# Recognition of a bacterial peptidase C39 domain by a minibinder

A tryptophan, set on a strand between a cysteine and a histidine, is the landmark of this binding site. It belongs to a bacterial peptidase C39 domain-containing protein, here the target of a 66-residue minibinder. All structures and effects on binding described below are predicted by computation, and none has been measured.

Target sequence: MNVTYIHEPTDLQCGQAVLAMVLGLPVAQVAEDLQNDRETDLKEMKSYLRAHGAWVSDVRVQVTEKSSLPPVCMLSLETPRCWHWSLYCDGTFYDPEHGVLDDFPDSARRYYWEIRL

Starting binder sequence: GWTNLGKRFYKRYRRIIDRFSPAQQAELQAFIAQFPPDDSADPHVVDEQDPDSIAIIAEIRRLAAA

The tryptophan is target W83, and the starting binder meets it with both its first helix and a loop. From the helix, N4, K7 and K11 touch W83, while Y10, R12, R14, R15 and D18 reach charged target side chains. From the loop, P43 and H44 lie against W83, and D42, V45 and E48 meet the target loop running from R38 to L42. Each round applies its substitutions to the best design so far and is judged against that design.

## Round 1: A26E/S40A/A41P

A26E/S40A/A41P leaves predicted binding essentially unchanged. Binder position 26, in the second helix, and position 40, in the loop, make no lasting contact before or after. Proline at 41 rests against target R60, which alanine only grazed, but this brings no net benefit in the combination. The starting design stays.

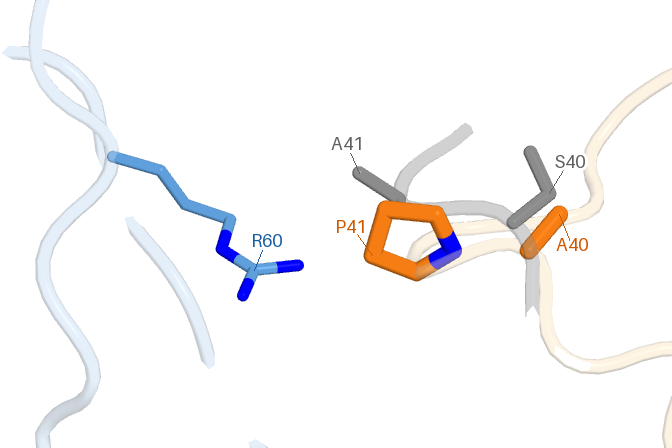
S40A and A41P near target R60, with old side chains in gray, new ones in orange and target residues in blue. Each close-up shows one of several predicted models, with close polar atoms joined by dashes; a bond that most other predictions lack is treated as absent in the text.

## Round 2: R12E

R12E brings a large predicted loss and is dropped. The binder's arginine lies along target E39 and forms a salt bridge with it, despite the like charge of target R38 nearby. With glutamate, the binder has no reliable modelled placement. Reversing the charge probably turns attraction to E39 into repulsion, for which R38 does not compensate.

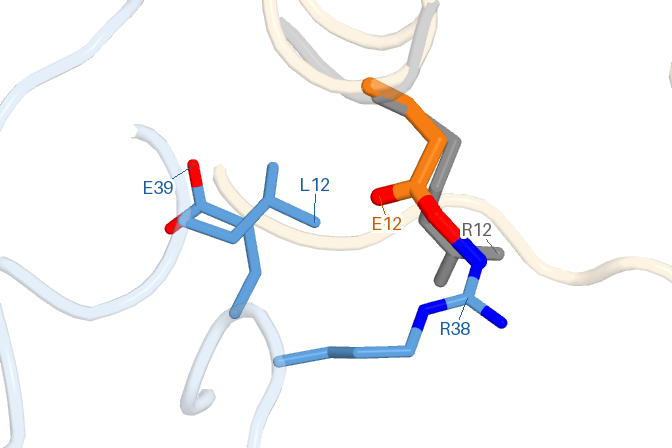
R12E with target L12, R38 and E39.

## Round 3: R12H/H44M

R12H/H44M is predicted to weaken binding greatly, and the complex becomes too uncertain to interpret. Histidine at binder position 12 is shorter than arginine and mostly neutral, so it is a poorer partner for target E39. In the loop, binder H44 nestles against target W83, H84 and W85 and hydrogen-bonds to S76 and W85. Methionine has neither its ring nor its polar nitrogens. Either substitution could be responsible, and neither is kept.

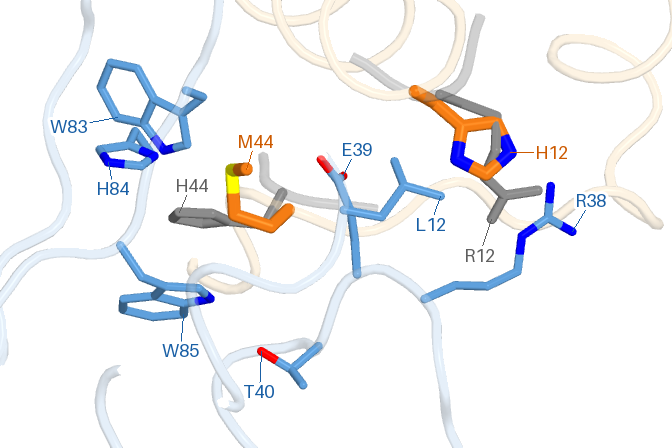
R12H and H44M among target residues including E39, W83, H84 and W85.

## Round 4: P43W/E48Y

The result of P43W/E48Y is a predicted loss, so the pair is set aside. Tryptophan at binder loop position 43 leans on target W83, as proline did. Tyrosine at 48 gives up the salt bridge to target R38 and only brushes target E39. The missing charge pair is a plausible cause, although the bulk of the tryptophan may also count.

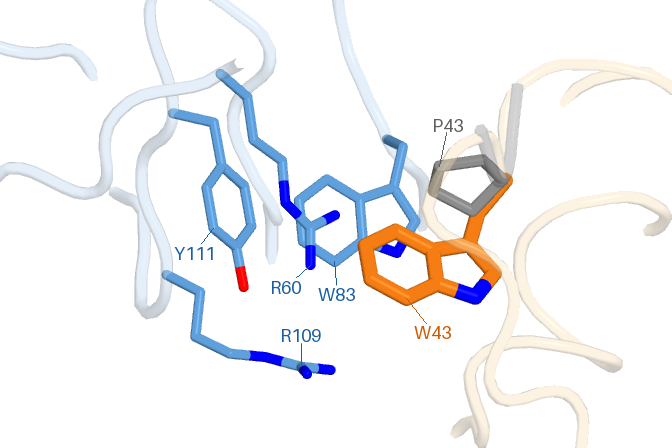
P43W with target R60, W83, R109 and Y111.

## Round 5: K11L/R14K

With K11L/R14K, predicted binding falls sharply. In the starting helix, K11 lies against target C82 and hydrogen-bonds to the backbone of W83, while R14 touches target D11 and pairs with E97. A leucine side chain cannot donate that hydrogen bond, and lysine keeps arginine's charge with less reach. The variant has no dependable bound structure to show which matters more, and it is discarded.

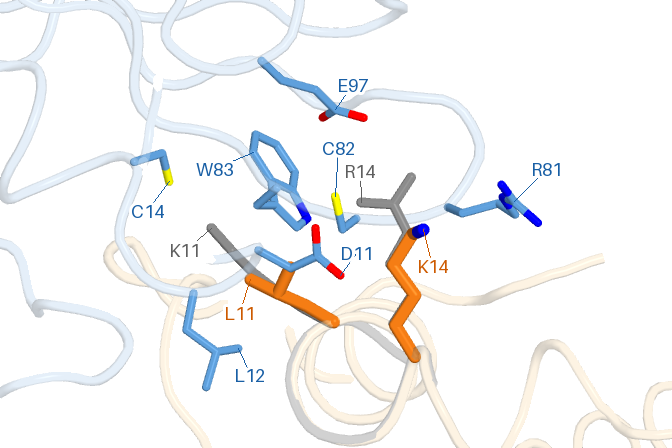
K11L and R14K among target residues including D11, C82, W83 and E97.

## Round 6: D18G/V45T

D18G/V45T is predicted to strengthen binding. Glycine at binder helix position 18 removes a salt bridge to target R81. In the loop, threonine at 45 sits against target E39, T40 and D41, just as valine did. Binder H44 gains a hydrogen bond to the backbone of target W83, while binder W2 and R14 lose their packing against target R81 and D11, respectively.

Threonine adds a hydroxyl to valine's branched shape, which may suit this polar stretch, but the two substitutions are not tested separately. Both are carried forward.

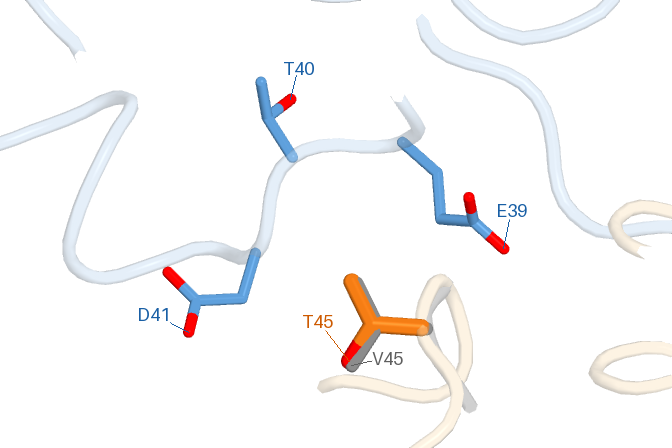
V45T beside target E39, T40 and D41.

## Round 7: K7R/S40G

A large predicted loss follows K7R/S40G, and the pair is not retained. Binder K7 extends from the helix among target E78, R81, C82 and W83, forming a salt bridge to E78 and a hydrogen bond to the T79 backbone. Binder S40 merely skims target R60. The lysine's closer involvement makes its replacement the likelier cause, though the variant cannot be placed with confidence.

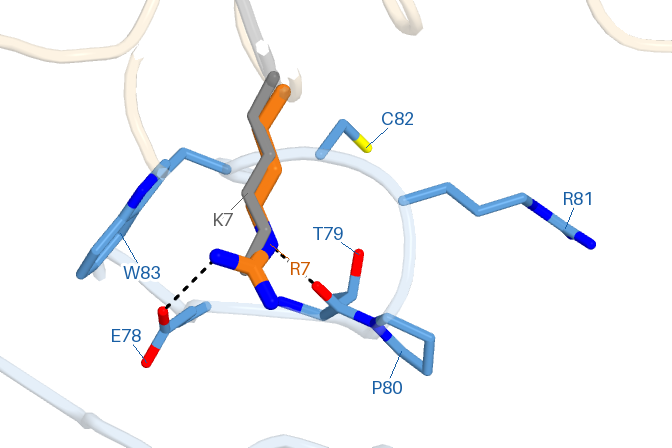
K7R against the target segment from E78 to W83.

## Round 8: K7R

K7R alone is predicted to weaken binding greatly, so the previous loss does not require S40G. Arginine preserves the lysine's contacts, including those to target E78 and the T79 backbone, but brings its charge close to target R109. Repulsion between the two arginines may explain why this conservative exchange costs so much. Lysine stays.

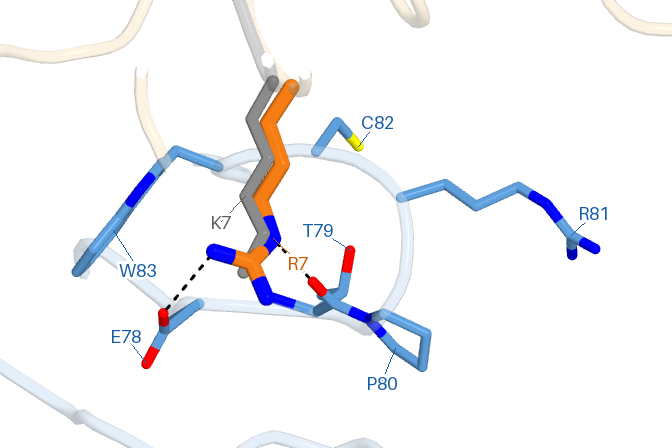
K7R with target E78, T79, P80, R81, C82 and W83.

## Round 9: K7N/D42L/T45K

K7N/D42L/T45K produces a large predicted loss, with no trustworthy arrangement of the two chains. Asparagine at binder position 7 is short and neutral and cannot form the salt bridge to target E78. Leucine at 42 lacks the carboxylate that hydrogen-bonded to the backbone of target L42, and lysine at 45 puts a long chain where a compact one sat. The three effects cannot be separated, and all three substitutions are abandoned.

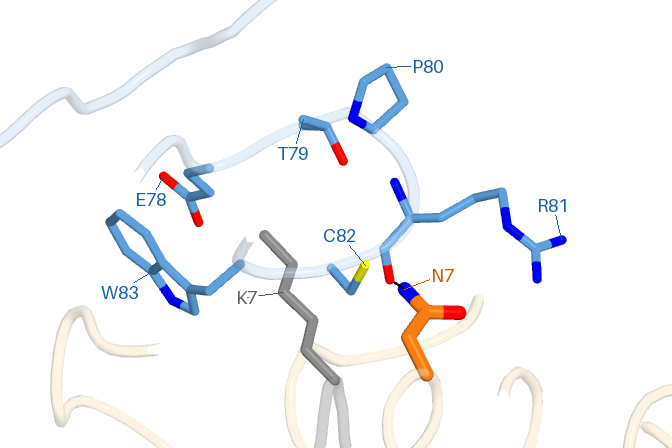
K7N beside target residues E78 through W83.

## Round 10: P43Q

P43Q gives a predicted gain and joins the best design so far. Glutamine lies against target W83, as proline did, so the local contact does not explain the improvement. Elsewhere, binder R14 gains packing and a salt bridge with target D11, and binder R12 comes to rest on target R38. Binder D42 no longer presses against the like-charged target D41, and binder N4 loses its packing on W83. Removing proline's backbone constraint may let the interface settle differently.

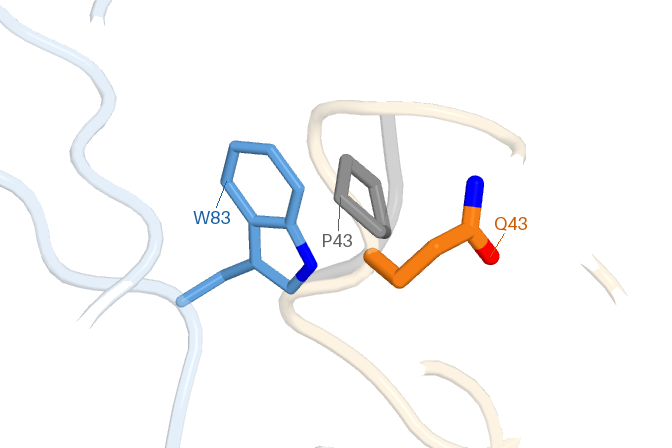
P43Q next to target W83.

## Round 11: N4D

N4D is predicted to weaken binding and is not adopted in this round. Near the start of the binder helix, asparagine hydrogen-bonds to target W83 and R109. Aspartate keeps the bond to W83, packs against it and forms a salt bridge with R109, but it also approaches the negative target E78.

In the loop, binder D39 loses its backbone hydrogen bond to R109, binder A41 leaves target W83 and Y111, and binder D42 returns to target D41. These costs seem to outweigh the new salt bridge.

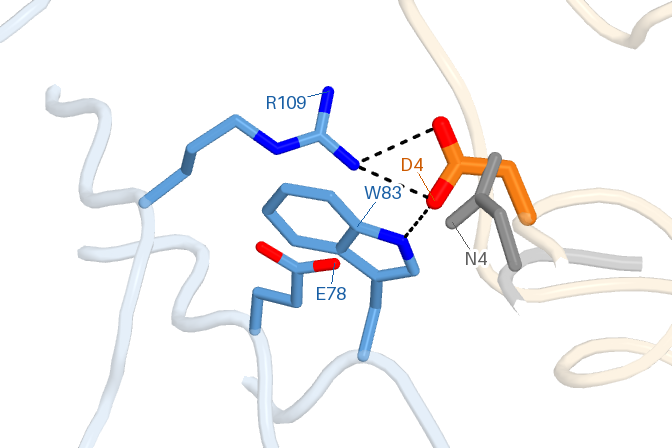
N4D with target E78, W83 and R109.

## Round 12: N4D/K7R

For N4D/K7R, the predicted loss is large, and the pair is rejected. Binder D4 pairs with target R109, and binder R7 with target E78. Each also lies near a like charge, however: D4 near E78 and R7 near R109. Binder R14 loses its salt bridge to target D11 as well. The added acid does not appear to relieve the arginine's unfavorable surroundings.

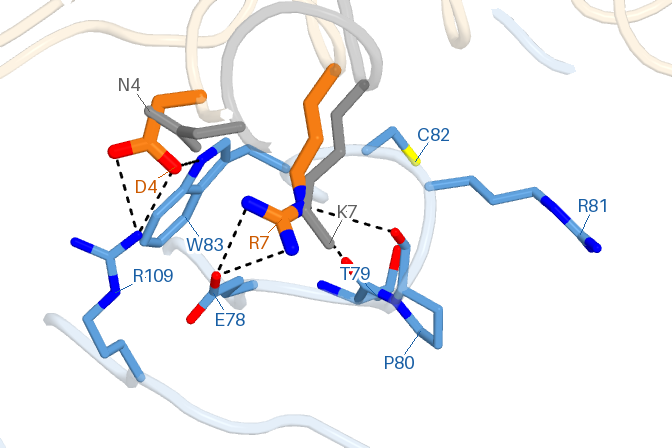
N4D and K7R among target residues including E78, W83 and R109.

## Round 13: K7R/V46I

K7R/V46I makes no appreciable difference to predicted binding, and the best design so far stands. Binder R7 pairs with target E78 and hydrogen-bonds to the backbone of T79 and P80. It no longer lies on target W83, nor does it come close to R109, which fits the idea that repulsion contributed to the earlier losses. Binder loop position 46 has no persistent contact as valine or isoleucine, so any compensation it offers is unexplained.

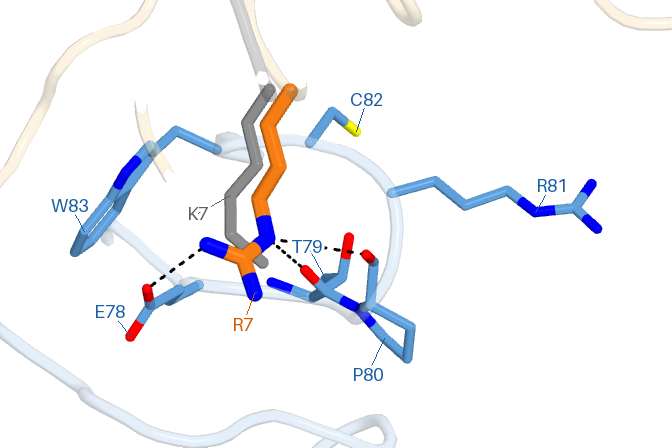
K7R alongside target residues including E78, T79 and P80.

## Round 14: R14Q/D42V

R14Q/D42V is predicted to weaken binding severely and goes no further. Glutamine at binder position 14 still touches target D11 and hydrogen-bonds to it, but the salt bridges to D11 and E97 disappear. Binder D42 by now pairs with target R60, hydrogen-bonds to S76 and lies against W113, whereas valine hardly reaches R60 and S76. Helix and loop both lose charge pairing, and either loss could dominate.

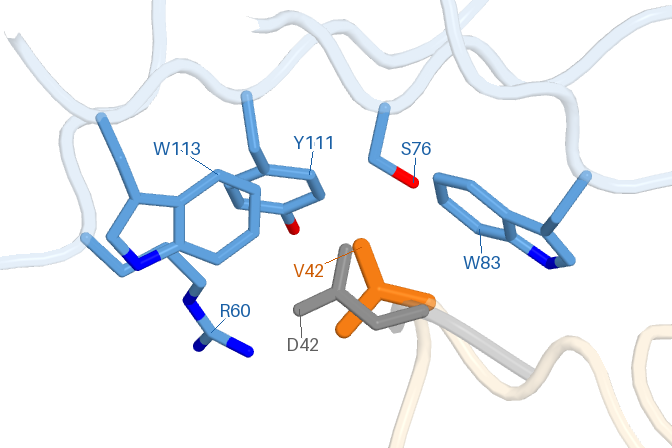
D42V with target R60, S76, W83, Y111 and W113.

## Round 15: K7Q/D39N

K7Q/D39N leads to a large predicted loss and leaves the binder's position unresolved. Binder K7 donates hydrogen bonds to the backbone of target T79 and P80, a role that the shorter, neutral glutamine may fill poorly. Binder D39 meets target R109 through its backbone, which asparagine could also do. Suspicion therefore falls on position 7, although the loop's lost charge may contribute. Neither substitution is kept.

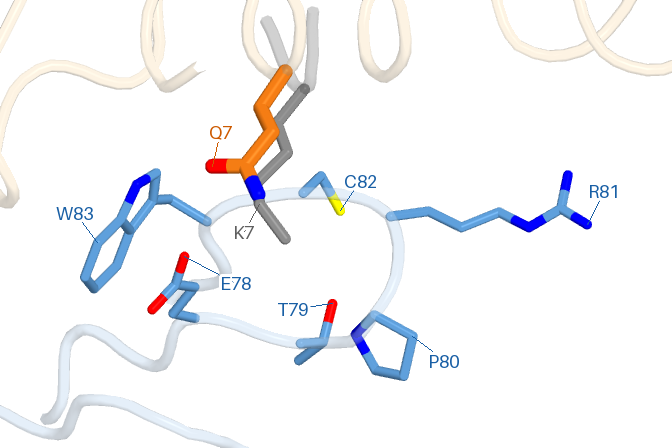
K7Q with the target stretch from E78 to W83.

## Round 16: N4D/D39E/S40G

N4D/D39E/S40G yields a predicted gain, and all three substitutions are carried forward. Binder D4 again engages target W83 and R109 while lying near E78. Glutamate at binder position 39 exchanges the backbone bond to R109 for a salt bridge with target R60, and G40 only grazes W83.

The neighboring loop residues adjust. The backbone of binder A41 hydrogen-bonds to target S76, while binder D42 gives up S76 and joins target L42 backbone to backbone. Because N4D alone was a predicted loss, the benefit probably depends on one or both loop substitutions, perhaps through glutamate's reach or glycine's flexibility.

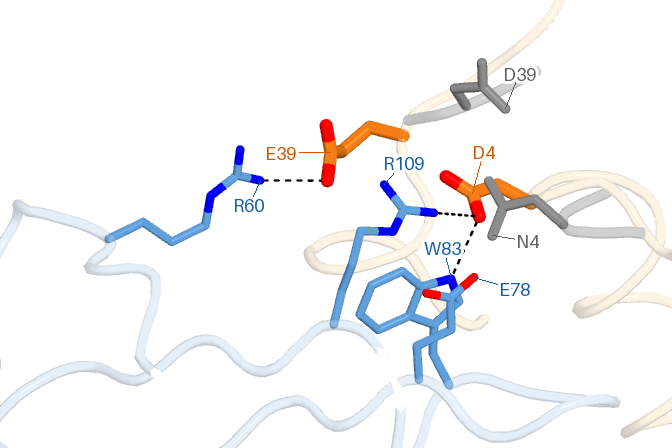
N4D and D39E with target R60, E78, W83 and R109.

## Round 17: K7R/R12D

Predicted binding drops steeply with K7R/R12D, and no convincing complex emerges. Aspartate at binder position 12 puts a negative charge where arginine paired with target E39, much as glutamate did in round 2. Arginine at 7 has already been costly on its own, so either substitution might suffice. The pair is dropped.

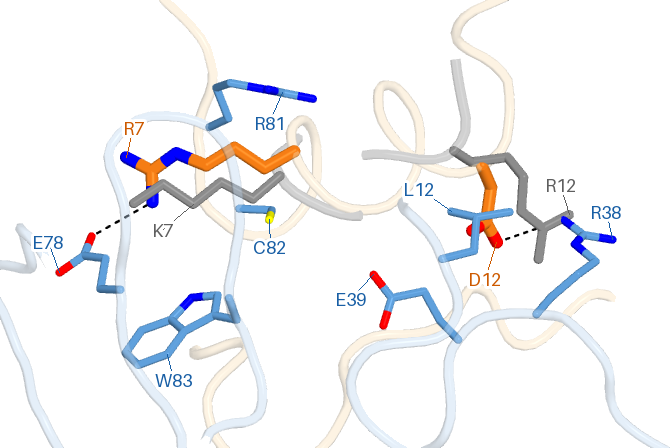
K7R and R12D among target residues including R38, E39, E78 and W83.

## Round 18: Y10Q

Y10Q causes a large predicted loss, so tyrosine remains. From the binder helix, Y10 both lies against target R81 and hydrogen-bonds to it, while glutamine makes only glancing contact. An aromatic ring offers arginine a broad, rigid surface, which a flexible amide apparently cannot replace despite its ability to form hydrogen bonds.

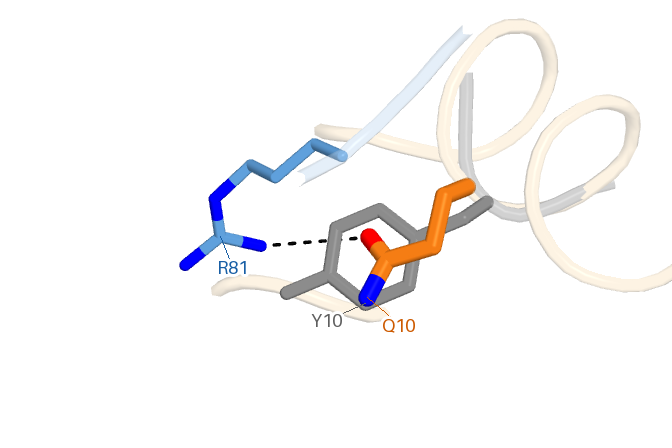
Y10Q beside target R81.

## Round 19: R14G/A41M/Q43F

R14G/A41M/Q43F is predicted to weaken binding greatly, and the bound arrangement is uncertain. Glycine at binder position 14 removes the salt bridge to target D11 and may loosen the helix. Methionine at 41 may crowd the place where alanine meets target W83 and Y111. Phenylalanine at 43 puts a nonpolar ring where glutamine now touches target D41. No single cause is isolated, and the variant is discarded.

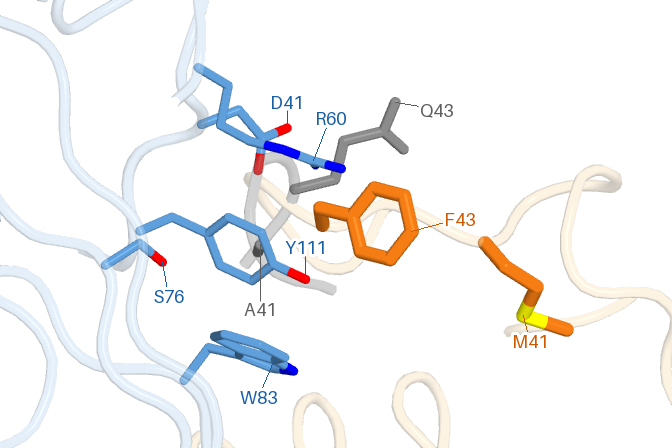
A41M and Q43F, laid onto the earlier design's pose, with target D41, R60, S76, W83 and Y111.

## The final design

The best design overall comes from round 16 and carries N4D/D18G/D39E/S40G/P43Q/V45T. It represents a large predicted gain over the start, and its interface is modelled with confidence.

Final binder sequence: GWTDLGKRFYKRYRRIIGRFSPAQQAELQAFIAQFPPDEGADQHTVDEQDPDSIAIIAEIRRLAAA

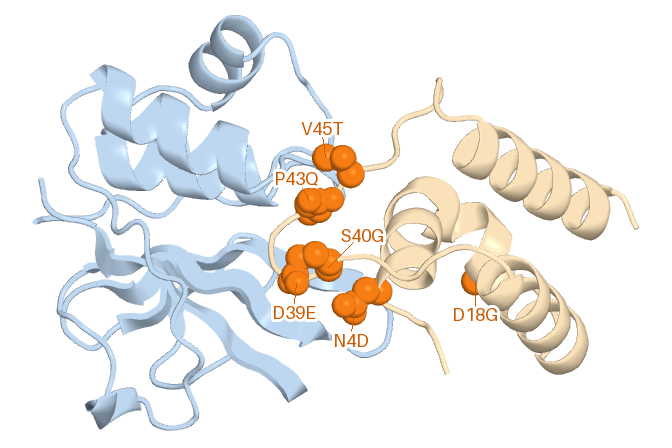
The whole final complex, with the target in pale blue, the binder in pale orange and side chains that differ from the start as orange spheres.

## What this target wants from a binder

On the binder helix, the predictions favor long, positive side chains and an aromatic ring. K7 reaches target E78 and the T79 backbone, K11 meets the backbone of target W83, and R12 and R14 pair with target E39 and D11. Y10 supports target R81. Single substitutions back the importance of K7, Y10 and R12, whereas the evidence for K11 and R14 comes from combinations.

In the binder loop, the predictions favor small, polar and acidic residues. H44 fits against target W83, H84 and W85, A41 lies close to target W83 and Y111, and Q43 and T45 meet target D41. Binder E39 and D42 pair with target R60, and binder E48 with target R38. Aspartate at helix position 4 is favored only in company with D39E/S40G.

The predictions argue against an acid at binder position 12 and against giving up the ring at 10. Less directly, they discourage nonpolar replacements at 11, 42 and 44. Lysine is the safest choice at 7, where even arginine at best breaks even. With target E78 and R109 both close to W83, any new salt bridge there has to be weighed against the like charge beside it.